An antibody Fv against a heavy-metal-associated domain

The surface this antibody covers runs from a helix and its neighbouring loops across to the strands beside them. The helix presents hydrophobic side chains among polar and acidic ones, while the strand side carries a histidine and positively charged arginines. The target is a heavy-metal-associated domain-containing protein from Micromonosporaceae, and the sequence used may be just one domain of it. All structures and binding effects here are computed predictions, not measurements.

Target: MHEAVTYHLIVSGLSGVLDAVSVNDTLQGLPGVHHAHTSARTGRCVVDADPTTCDPQQLATALTIAGYPTEVEHP

Starting Fv: VH: EVKLLESGGGLVKPGGSLKLSCTASGISLGTKATSWVRQIPEKRLEWVASISTGDSTNYPDSVAGRFTISRDNVRNILYLQMSSLRSEDTALYYCARIDSLAYWGQGTLVTVSS VL: DIVMTQAAFSNPVTLGTSASISCRSTKSLADYDGDIDLYWYLQKPGQSPQLLIYQNSKRASGVPNRFSSSGSGTDFTLRISRVEAEDVGVYYCAQAYTFPITFGGGTKLEIK

Predicted complex (target, then binder):
């Protein structure tokens, strides 16, 4: 089992808690993501992931395509 | 000021279909996530669908594959297309925002009975 | 799924005194930033639910400061100081930590 790493993202376009939960659900459906949680208040998103399968820029791109402009924070 | 008004409820047989509408005024539905929540009279509330600002949709297992939420941002109307209806779907259906800017409609009654 | 549990009735209270309503979740609702995705709604007789508290600590617009919520993790309490006759109704907790969004069974506030 590879050790998980933590990625940090900044998510825009959140208008409330249901958008934040939708972002988490989207990320958790992607390969290599173990857990994701997004603050509706700040847009900070914390992703626990397998770094051999999952790249933080790919996560940001997936969310941006899903309608939530997203950037990698603190790579 | 802000009003959500549900319509389209009624009596339908098991296996049937029904489309609910929610007309919004005073707010734009496209700017925030919006949900359908149902309530069996004098009993618990159950979330049944949400559509996010980014148009992602989510459903609980109890209705997944049978219900479809959609939104017309030009007409400012939220929809719930229900199919393969069962007796346990009988409830008062609310159009709602359940976040910090919460608004709930008055509800529209759906009765599923032979 | 996260199950939210409430007692169906509160202890009856005298007008002008305090009431407490409890809610428990089967999983922690605390996020990485320390926000708690716990919500309280009031359904007055014959009305739709209305939001009282969001994220366990924030009062919705127009909600008086005699309503407050406390707790962490899995145990939460809505406190109502100086209960008024208009506070009668059923109080629901809900979580928005993960899908499916789930509600408690509701607690009816009774006035003695």
């Amino acid at each position: 089992m590879h050790e998980a790493v933590t990625y940090h993202l900044i998510v825009s376009g959140l208008s409330g808690v249901l958008d934040a939960v939708s972002v988490n659900d989207t990320l958790q459906g992607l390969p290599g993501v173990h857990h994701a949680h997004t603050s509706a208040r700040t847009g900070r998103c914390v992703v626990d992931a397998d770094p051999t399968t999952c790249d933080p820029q790919q996560l940001a791109t997936a969310l941006t395509i899903a309608g939530y402009p997203t950037e990698v924070e603190h790579p | 000021e802000v009003k959500l008004l549900e319509s389209g409820g009624g009596l339908v047989k098991p296996g049937g279909s029904l489309k609910l509408s929610c007309t919004a005024s005073g707010i734009s539905l496209g700017t925030k996530a919006t949900s359908w929540v149902r309530q069996i009279p004098e009993k618990r509330l159950e979330w049944v669908a949400s559509i996010s600002t980014g148009d992602s949709t989510n459903y609980p297992d109890s209705v997944a594959g049978r219900f479809t939420i959609s939104r017309d941002n030009v007409r400012n109307i939220l929809y719930l297309q229900m199919s393969s209806l069962r007796s346990e779907d009988t409830a008062l259906y609310y159009c709602a925002r359940i976040d910090s800017l919460a608004y709930w409609g008055q509800g529209t009654l759906v009765t599923v009975s032979s | 799924d996260i199950v939210m549990t409430q007692a169906a009735f509160s202890n009856p209270v005298t007008l002008g005194t305090s009431a407490s309503i409890s809610c428990r979740s089967t999983k922690s609702l605390a996020d990485y930033d320390g926000d708690i995705d716990l919500y309280w709604y009031l359904q007055k007789p014959g009305q739709s639910p209305q939001l009282l508290i969001y994220q366990n600590s924030k009062r919705a617009s127009g909600v008086p400061n005699r309503f407050s919520s406390s707790g962490s993790g899995t145990d939460f309490t809505l406190r109502i100081s100086r209960v008024e006759a208009e506070d009668v109704g059923v109080y629901y907790c809900a979580q928005a930590y993960t899908f499916p969004i789930t509600f408690g069974g509701g607690t009816k506030l009774e006035i003695k």

Numbering is sequential along each chain. Binder residues are labelled heavy or light, and each mutant is compared with the parent, the best design up to that point.

At the start, the heavy chain lies mainly against the helix and loops. Heavy A33 and I98, together with light I101, surround target L18, while heavy T53 hydrogen-bonds to target D19 and heavy S52 to target Y68. The light chain's CDR-L1 reaches over the strands, where light D33 and D35 form salt bridges with target R44 and R41, respectively.

The first mutant combines heavy A33->S, T53->I and N58->D with light T98->Y, and relative to the parent it probably binds far worse. It has no reliable modelled pose, so we can only reason from the old contacts. Serine puts a hydroxyl where heavy A33 rested on target L18, and isoleucine lacks the hydroxyl that heavy T53 offered target D19. Heavy N58 hydrogen-bonded to target D25, so aspartate there could set acid against acid. Light T98 only grazed target V21. Any of these changes could be responsible.

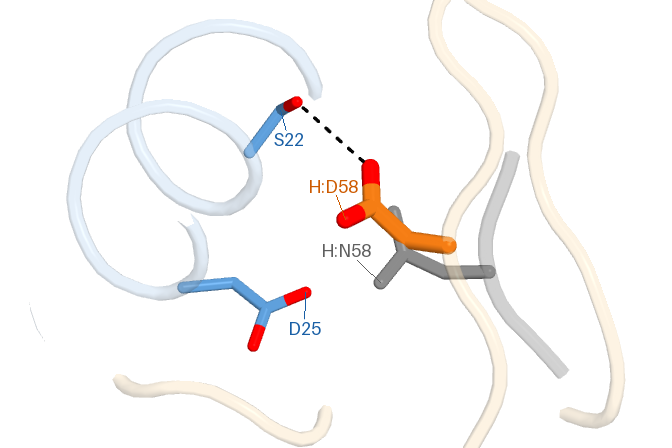
Heavy N58->D near target S22 and D25, with the old side chain in gray, the new one in orange and target residues in blue. In every panel, a dashed line is a polar contact in that particular model; the text counts only contacts that most of the models share.

Following heavy D99->Q, the binder is predicted to hold the target more weakly. In CDR-H3, the aspartate lies against target G16 and hydrogen-bonds to the backbone of V17, at the start of the helix. Glutamine rests on target S15 and L18 instead, and the bonds from heavy S52 and T53 to target Y68 and D19 disappear. A short, negative side chain often suits the exposed backbone NH groups at a helix's beginning, which may be what is lost here.

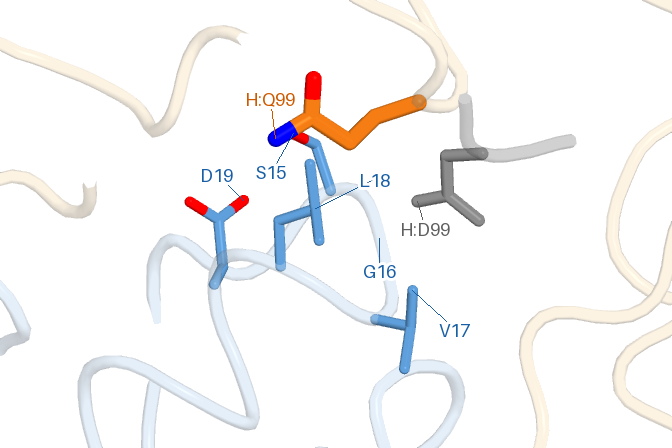
Heavy D99->Q beside target S15, G16, V17, L18 and D19.

The heavy I98->G mutant is one to drop, with far weaker predicted binding. The isoleucine sits against target L18, and without it no convincing pose emerges. Glycine removes the hydrophobic side chain and frees the backbone, so the cause could be a gap beside the leucine, a looser CDR-H3, or both.

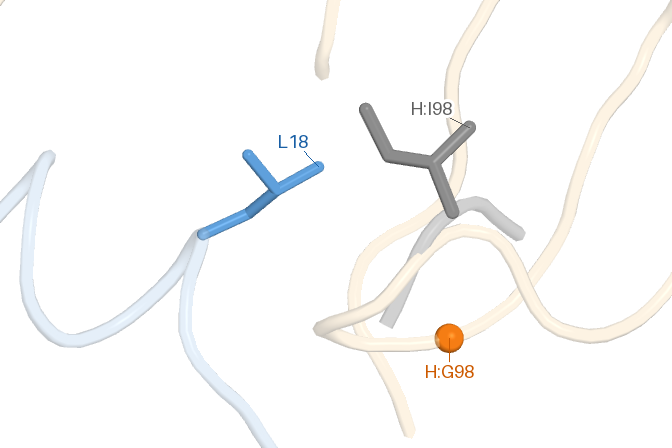
Heavy I98->G near target L18, with the mutant laid onto the parent's pose.

The heavy D99->T mutant should bind less tightly than the parent. Its placement on the target is uncertain, leaving no new contacts to inspect. Threonine is short and can hydrogen-bond, but like glutamine it is neutral, which fits the idea that the backbone around target G16 and V17 prefers a carboxylate.

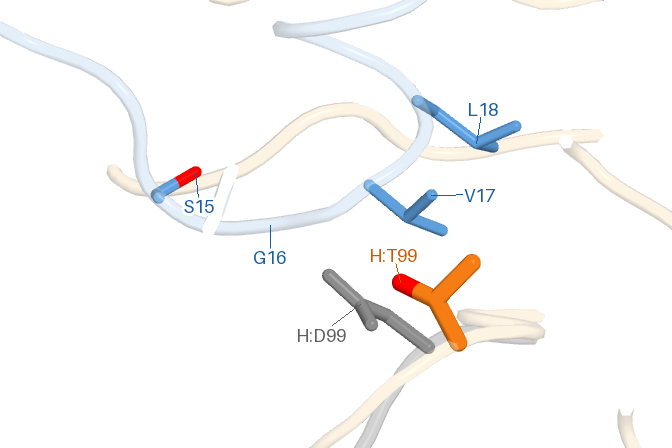
Heavy D99->T near target S15, G16, V17 and L18, overlaid on the parent's pose.

Relative to the parent, heavy G54->L with heavy D99->S probably binds far worse. Again the model settles on no dependable pose. Serine gives up the charge next to the target's helix, while leucine adds bulk in CDR-H2 where glycine only brushed target A66 and Y68. This mutant cannot separate the two effects.

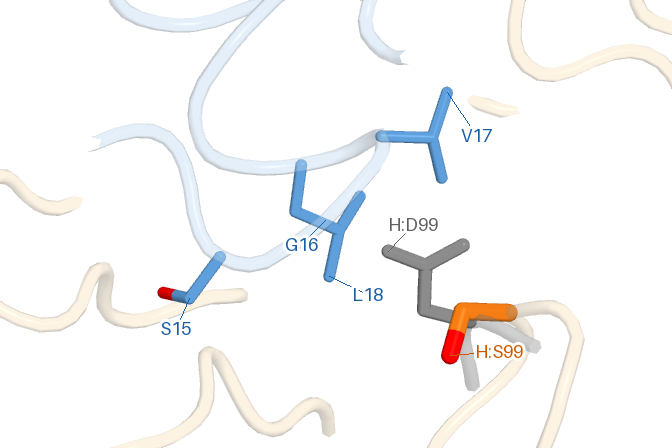
Heavy D99->S beside target S15, G16, V17 and L18.

After heavy S52->N, predicted binding is about as strong as before. Asparagine keeps the hydrogen bond that serine made to target Y68. Nearby, heavy N58 gains a bond to target S22, while heavy T53 loses its bonds to target D19. These changes may offset one another, so losing the D19 bonds is not necessarily costly. The parent stays.

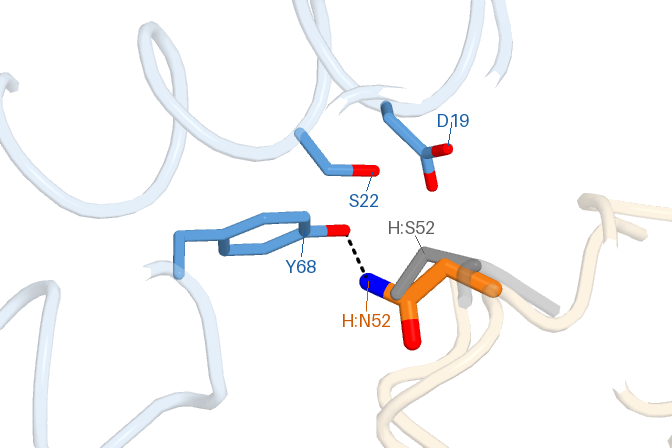
Heavy S52->N among target D19, S22 and Y68.

The heavy S56->I mutant is a keeper, predicted to bind better. The serine in CDR-H2 had no lasting contact with the target, whereas isoleucine lies against target S22 and Y68. A branched hydrophobic side chain can cover part of a tyrosine ring, and this one probably adds buried surface without costing an existing bond. It becomes the parent.

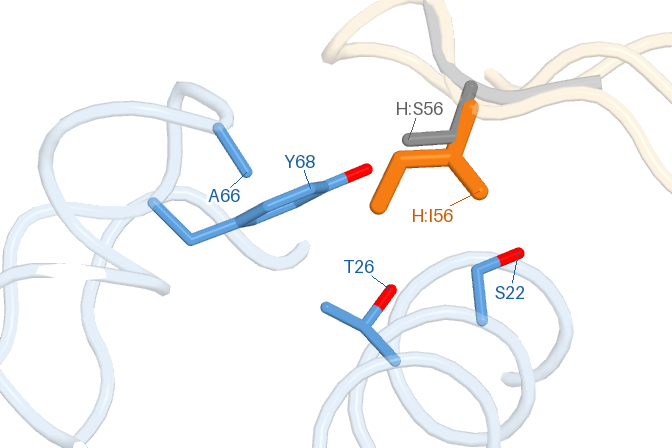
Heavy S56->I with target S22, T26, A66 and Y68.

A mutant carrying heavy K32->S and S52->T with light D35->T and F99->M should bind far less tightly than this parent. Heavy K32 loses its hydrogen bond to the backbone of target S15, and light D35 loses its salt bridge with target R41. Heavy T52 leans on target D19 in place of bonding to Y68. Light M99 still touches target V21 and D25, but no longer S22. Heavy T31 and light D33 also lose bonds, to target S15 and T42, and a new one between heavy N58 and target S22 evidently does not compensate. The losses are too widespread to assign to one mutation.

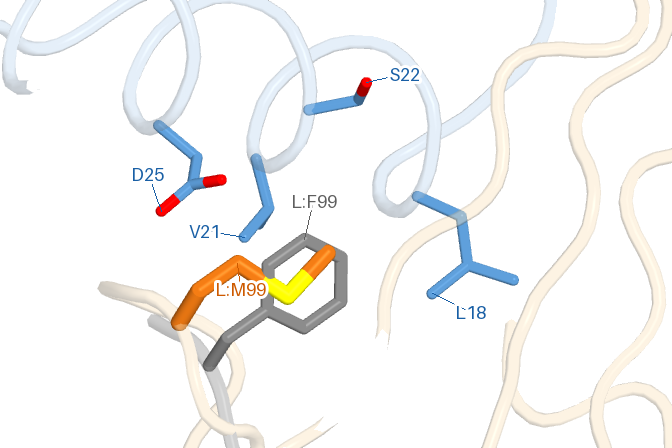
Light F99->M against target L18, V21, S22 and D25.

Heavy D99->Q comes up again, now alongside heavy I56, and relative to the parent it probably binds far worse. In this parent the aspartate only skims target S15, G16 and V17, whereas glutamine bonds to the V17 backbone and touches L18. The contacts therefore do not explain the result. Aspartate's charge, or its influence on the shape of CDR-H3, may matter more than a particular bond.

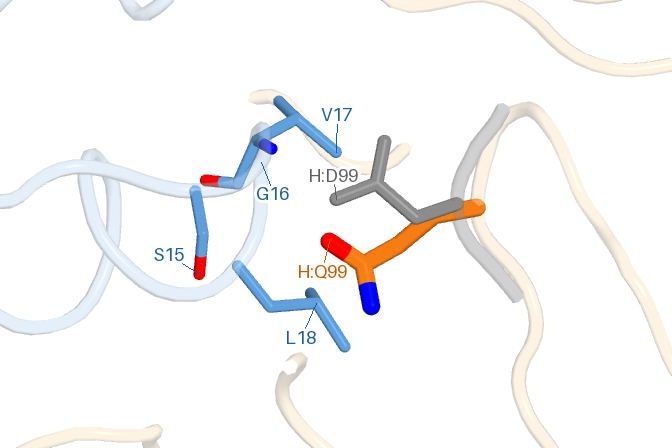
Heavy D99->Q next to target S15, G16, V17 and L18.

Following heavy G54->L alone, the modelled binding is far weaker. The glycine's backbone hydrogen-bonds to target Y68 in this parent, and leucine trades that for side-chain contact with G67 and Y68. Heavy S52 and T53 also lose their bonds to target Y68 and D19, although heavy N58 gains one to S22. Fitting this branched side chain seems to disturb the surrounding loop.

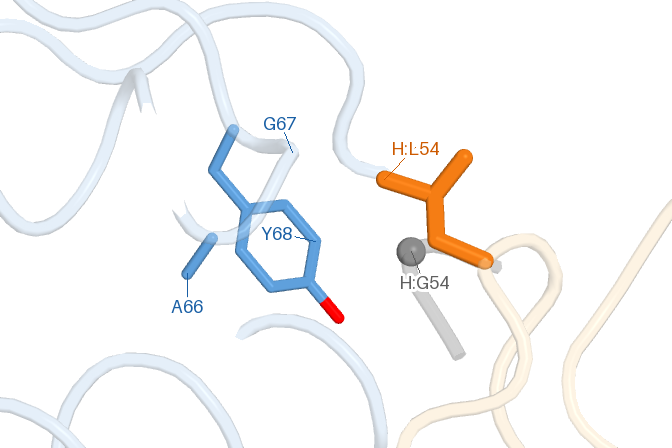
Heavy G54->L near target A66, G67 and Y68.

The heavy G30->S mutant brings no real gain or loss in predicted binding. Neither residue at this CDR-H1 position holds a contact with the target, so the added hydroxyl has no partner there. The parent is unchanged.

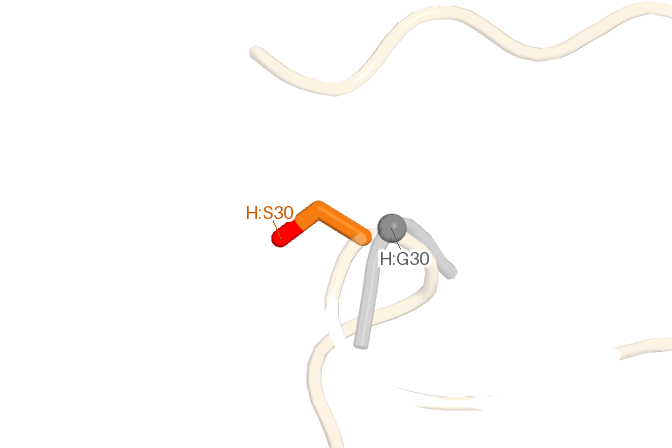
Heavy G30->S, with no target residue close enough to draw.

The heavy G54->K mutant should bind about as well as the parent. Like leucine, lysine replaces the backbone bond to target Y68 with contact on G67 and Y68, but the neighbouring hydrogen bonds survive. Heavy T53 settles against target D19, and light F99 loses touch with S22. Size alone therefore cannot explain the leucine result, and an unbranched, flexible chain may simply be easier to accommodate. Glycine stays.

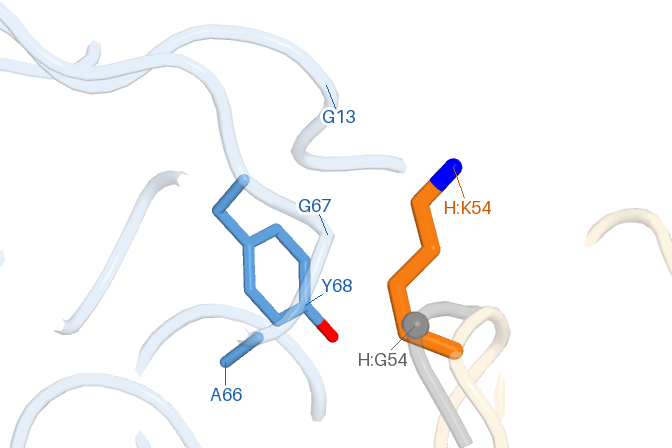
Heavy G54->K with target G13, A66, G67 and Y68.

Relative to the parent, the combination of heavy T31->P, T53->H, G54->K and N58->Y probably binds far worse. Heavy P31 keeps the backbone bond to target S15. Heavy H53 bonds to target G13, S15 and D19, heavy K54 to the backbone of G67, and heavy Y58 to S22 while resting on D25. However, heavy positions 52 to 54 lose their bonds to target Y68, and heavy I56 leaves S22. New hydrogen bonds do not guarantee a better fit, and these may come at the price of displacing CDR-H2. Lysine was tolerated alone, which points to the other mutations or to the combination.

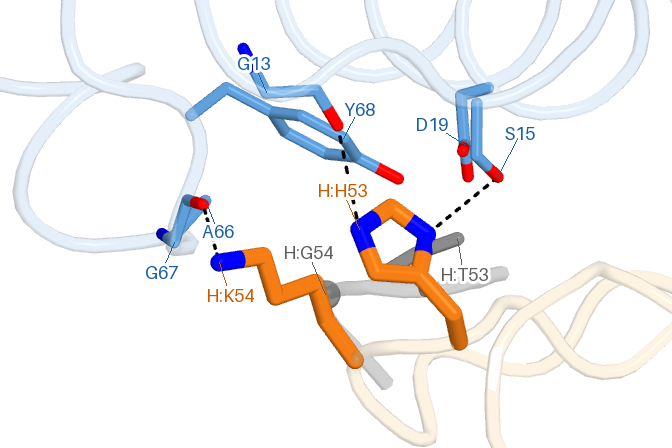
Heavy T53->H and G54->K among target G13, S15, D19, A66, G67 and Y68.

After light Y32->F, the binder is predicted to hold the target more strongly. In the parent, this CDR-L1 tyrosine rests on target V46, while phenylalanine also lies against H37 and R44. Removing the hydroxyl probably lets the ring settle onto the strands without burying a polar group. The gain comes despite the loss of the bond between heavy N58 and target D25, and this mutant is the new parent.

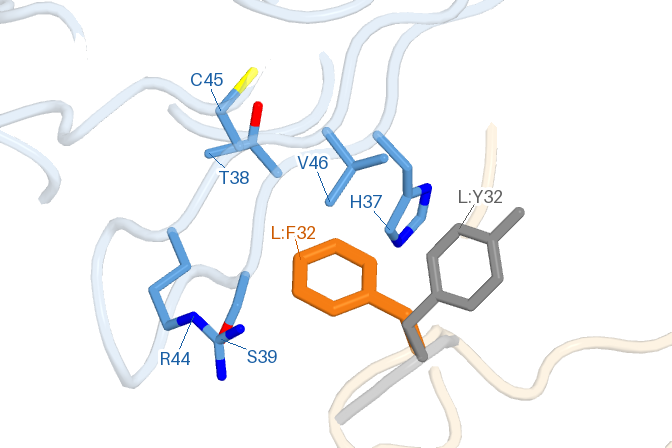
Light Y32->F over target H37, T38, S39, R44, C45 and V46.

The mutant pairing heavy G54->A with light A96->F is one to keep, with better predicted binding. Heavy A54 exchanges the backbone bond to target Y68 for contact with G67 and Y68, using only a methyl group. In CDR-L3, light A96 touched target V17, and phenylalanine extends to L18 as well, plausibly covering more of the helix's hydrophobic patch. Neither mutation is tested alone, so we cannot divide the credit. Both go forward.

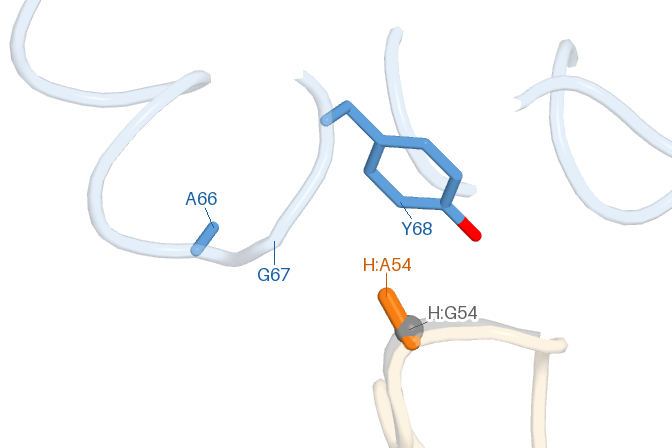
Heavy G54->A beside target A66, G67 and Y68.

A mutant with heavy K32->G and light D31->N, D37->Q and Y39->W should bind more tightly than the parent. Light N31 hydrogen-bonds to the backbone of target T38, where the aspartate had rested on H37. Light W39 sits firmly on target V17, which the smaller tyrosine only grazed, and light Q37 remains marginal. Heavy G32 gives up the lysine's bond to the target S15 backbone.

Elsewhere, heavy D99 gains contact with target G16 and a bond to the L18 backbone, and light F32 reaches target S39. Light D33 loses its links to target T42 and R44, and light Y97 leaves H37. A closer fit around the start of the helix may outweigh those losses, though no single mutation can be credited. All four are kept.

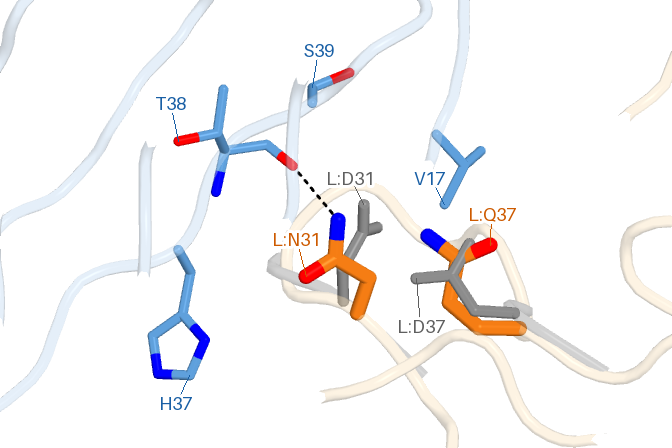
Light D31->N and D37->Q near target V17, H37, T38 and S39.

Relative to this parent, light D35->Y probably binds far worse. The aspartate forms a salt bridge with target R41, and the tyrosine mutant yields no trustworthy pose. A bulky neutral ring cannot replace that charge pairing. The earlier mutant containing light D35->T also lost the bridge and fared badly, which supports this reading without proving it.

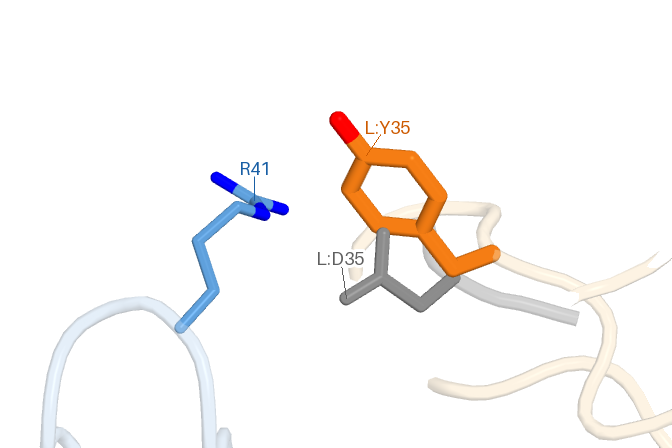
Light D35->Y near target R41, with the mutant placed on the parent's pose.

The best design overall carries heavy K32->G, G54->A and S56->I with light D31->N, Y32->F, D37->Q, Y39->W and A96->F. It is predicted to bind far better than the starting Fv, and its interface is modelled with confidence.

Final Fv: VH: EVKLLESGGGLVKPGGSLKLSCTASGISLGTGATSWVRQIPEKRLEWVASISTADITNYPDSVAGRFTISRDNVRNILYLQMSSLRSEDTALYYCARIDSLAYWGQGTLVTVSS VL: DIVMTQAAFSNPVTLGTSASISCRSTKSLANFDGDIQLWWYLQKPGQSPQLLIYQNSKRASGVPNRFSSSGSGTDFTLRISRVEAEDVGVYYCAQFYTFPITFGGGTKLEIK

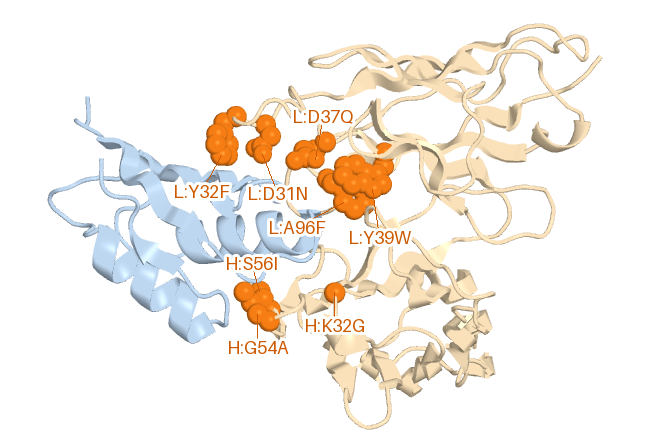
The final complex, with the target in pale blue, the binder in pale orange and side chains that differ from the start as orange spheres.

The predictions favor hydrophobic cover for the target's helix. Heavy A33 and I98 and light F96, F99 and I101 gather around target L18, light W39 covers V17, and heavy I56 spans S22 and Y68. On the strands they favor a plain aromatic ring at light 32. They also favor two aspartates, heavy D99 at the start of the helix and light D35 opposite target R41. Around these, the best design uses small polar residues for hydrogen bonds, with heavy S52 facing target Y68, heavy T53 facing D19, and light N31 and D33 facing T38 and S39.

What the predictions discourage is neutralizing either of those two aspartates, stripping the side chain from heavy I98, or putting leucine at heavy 54, where glycine, alanine and lysine are all accommodated. They favor adding contact around CDR-H2 only where its existing hold on target Y68 is largely preserved.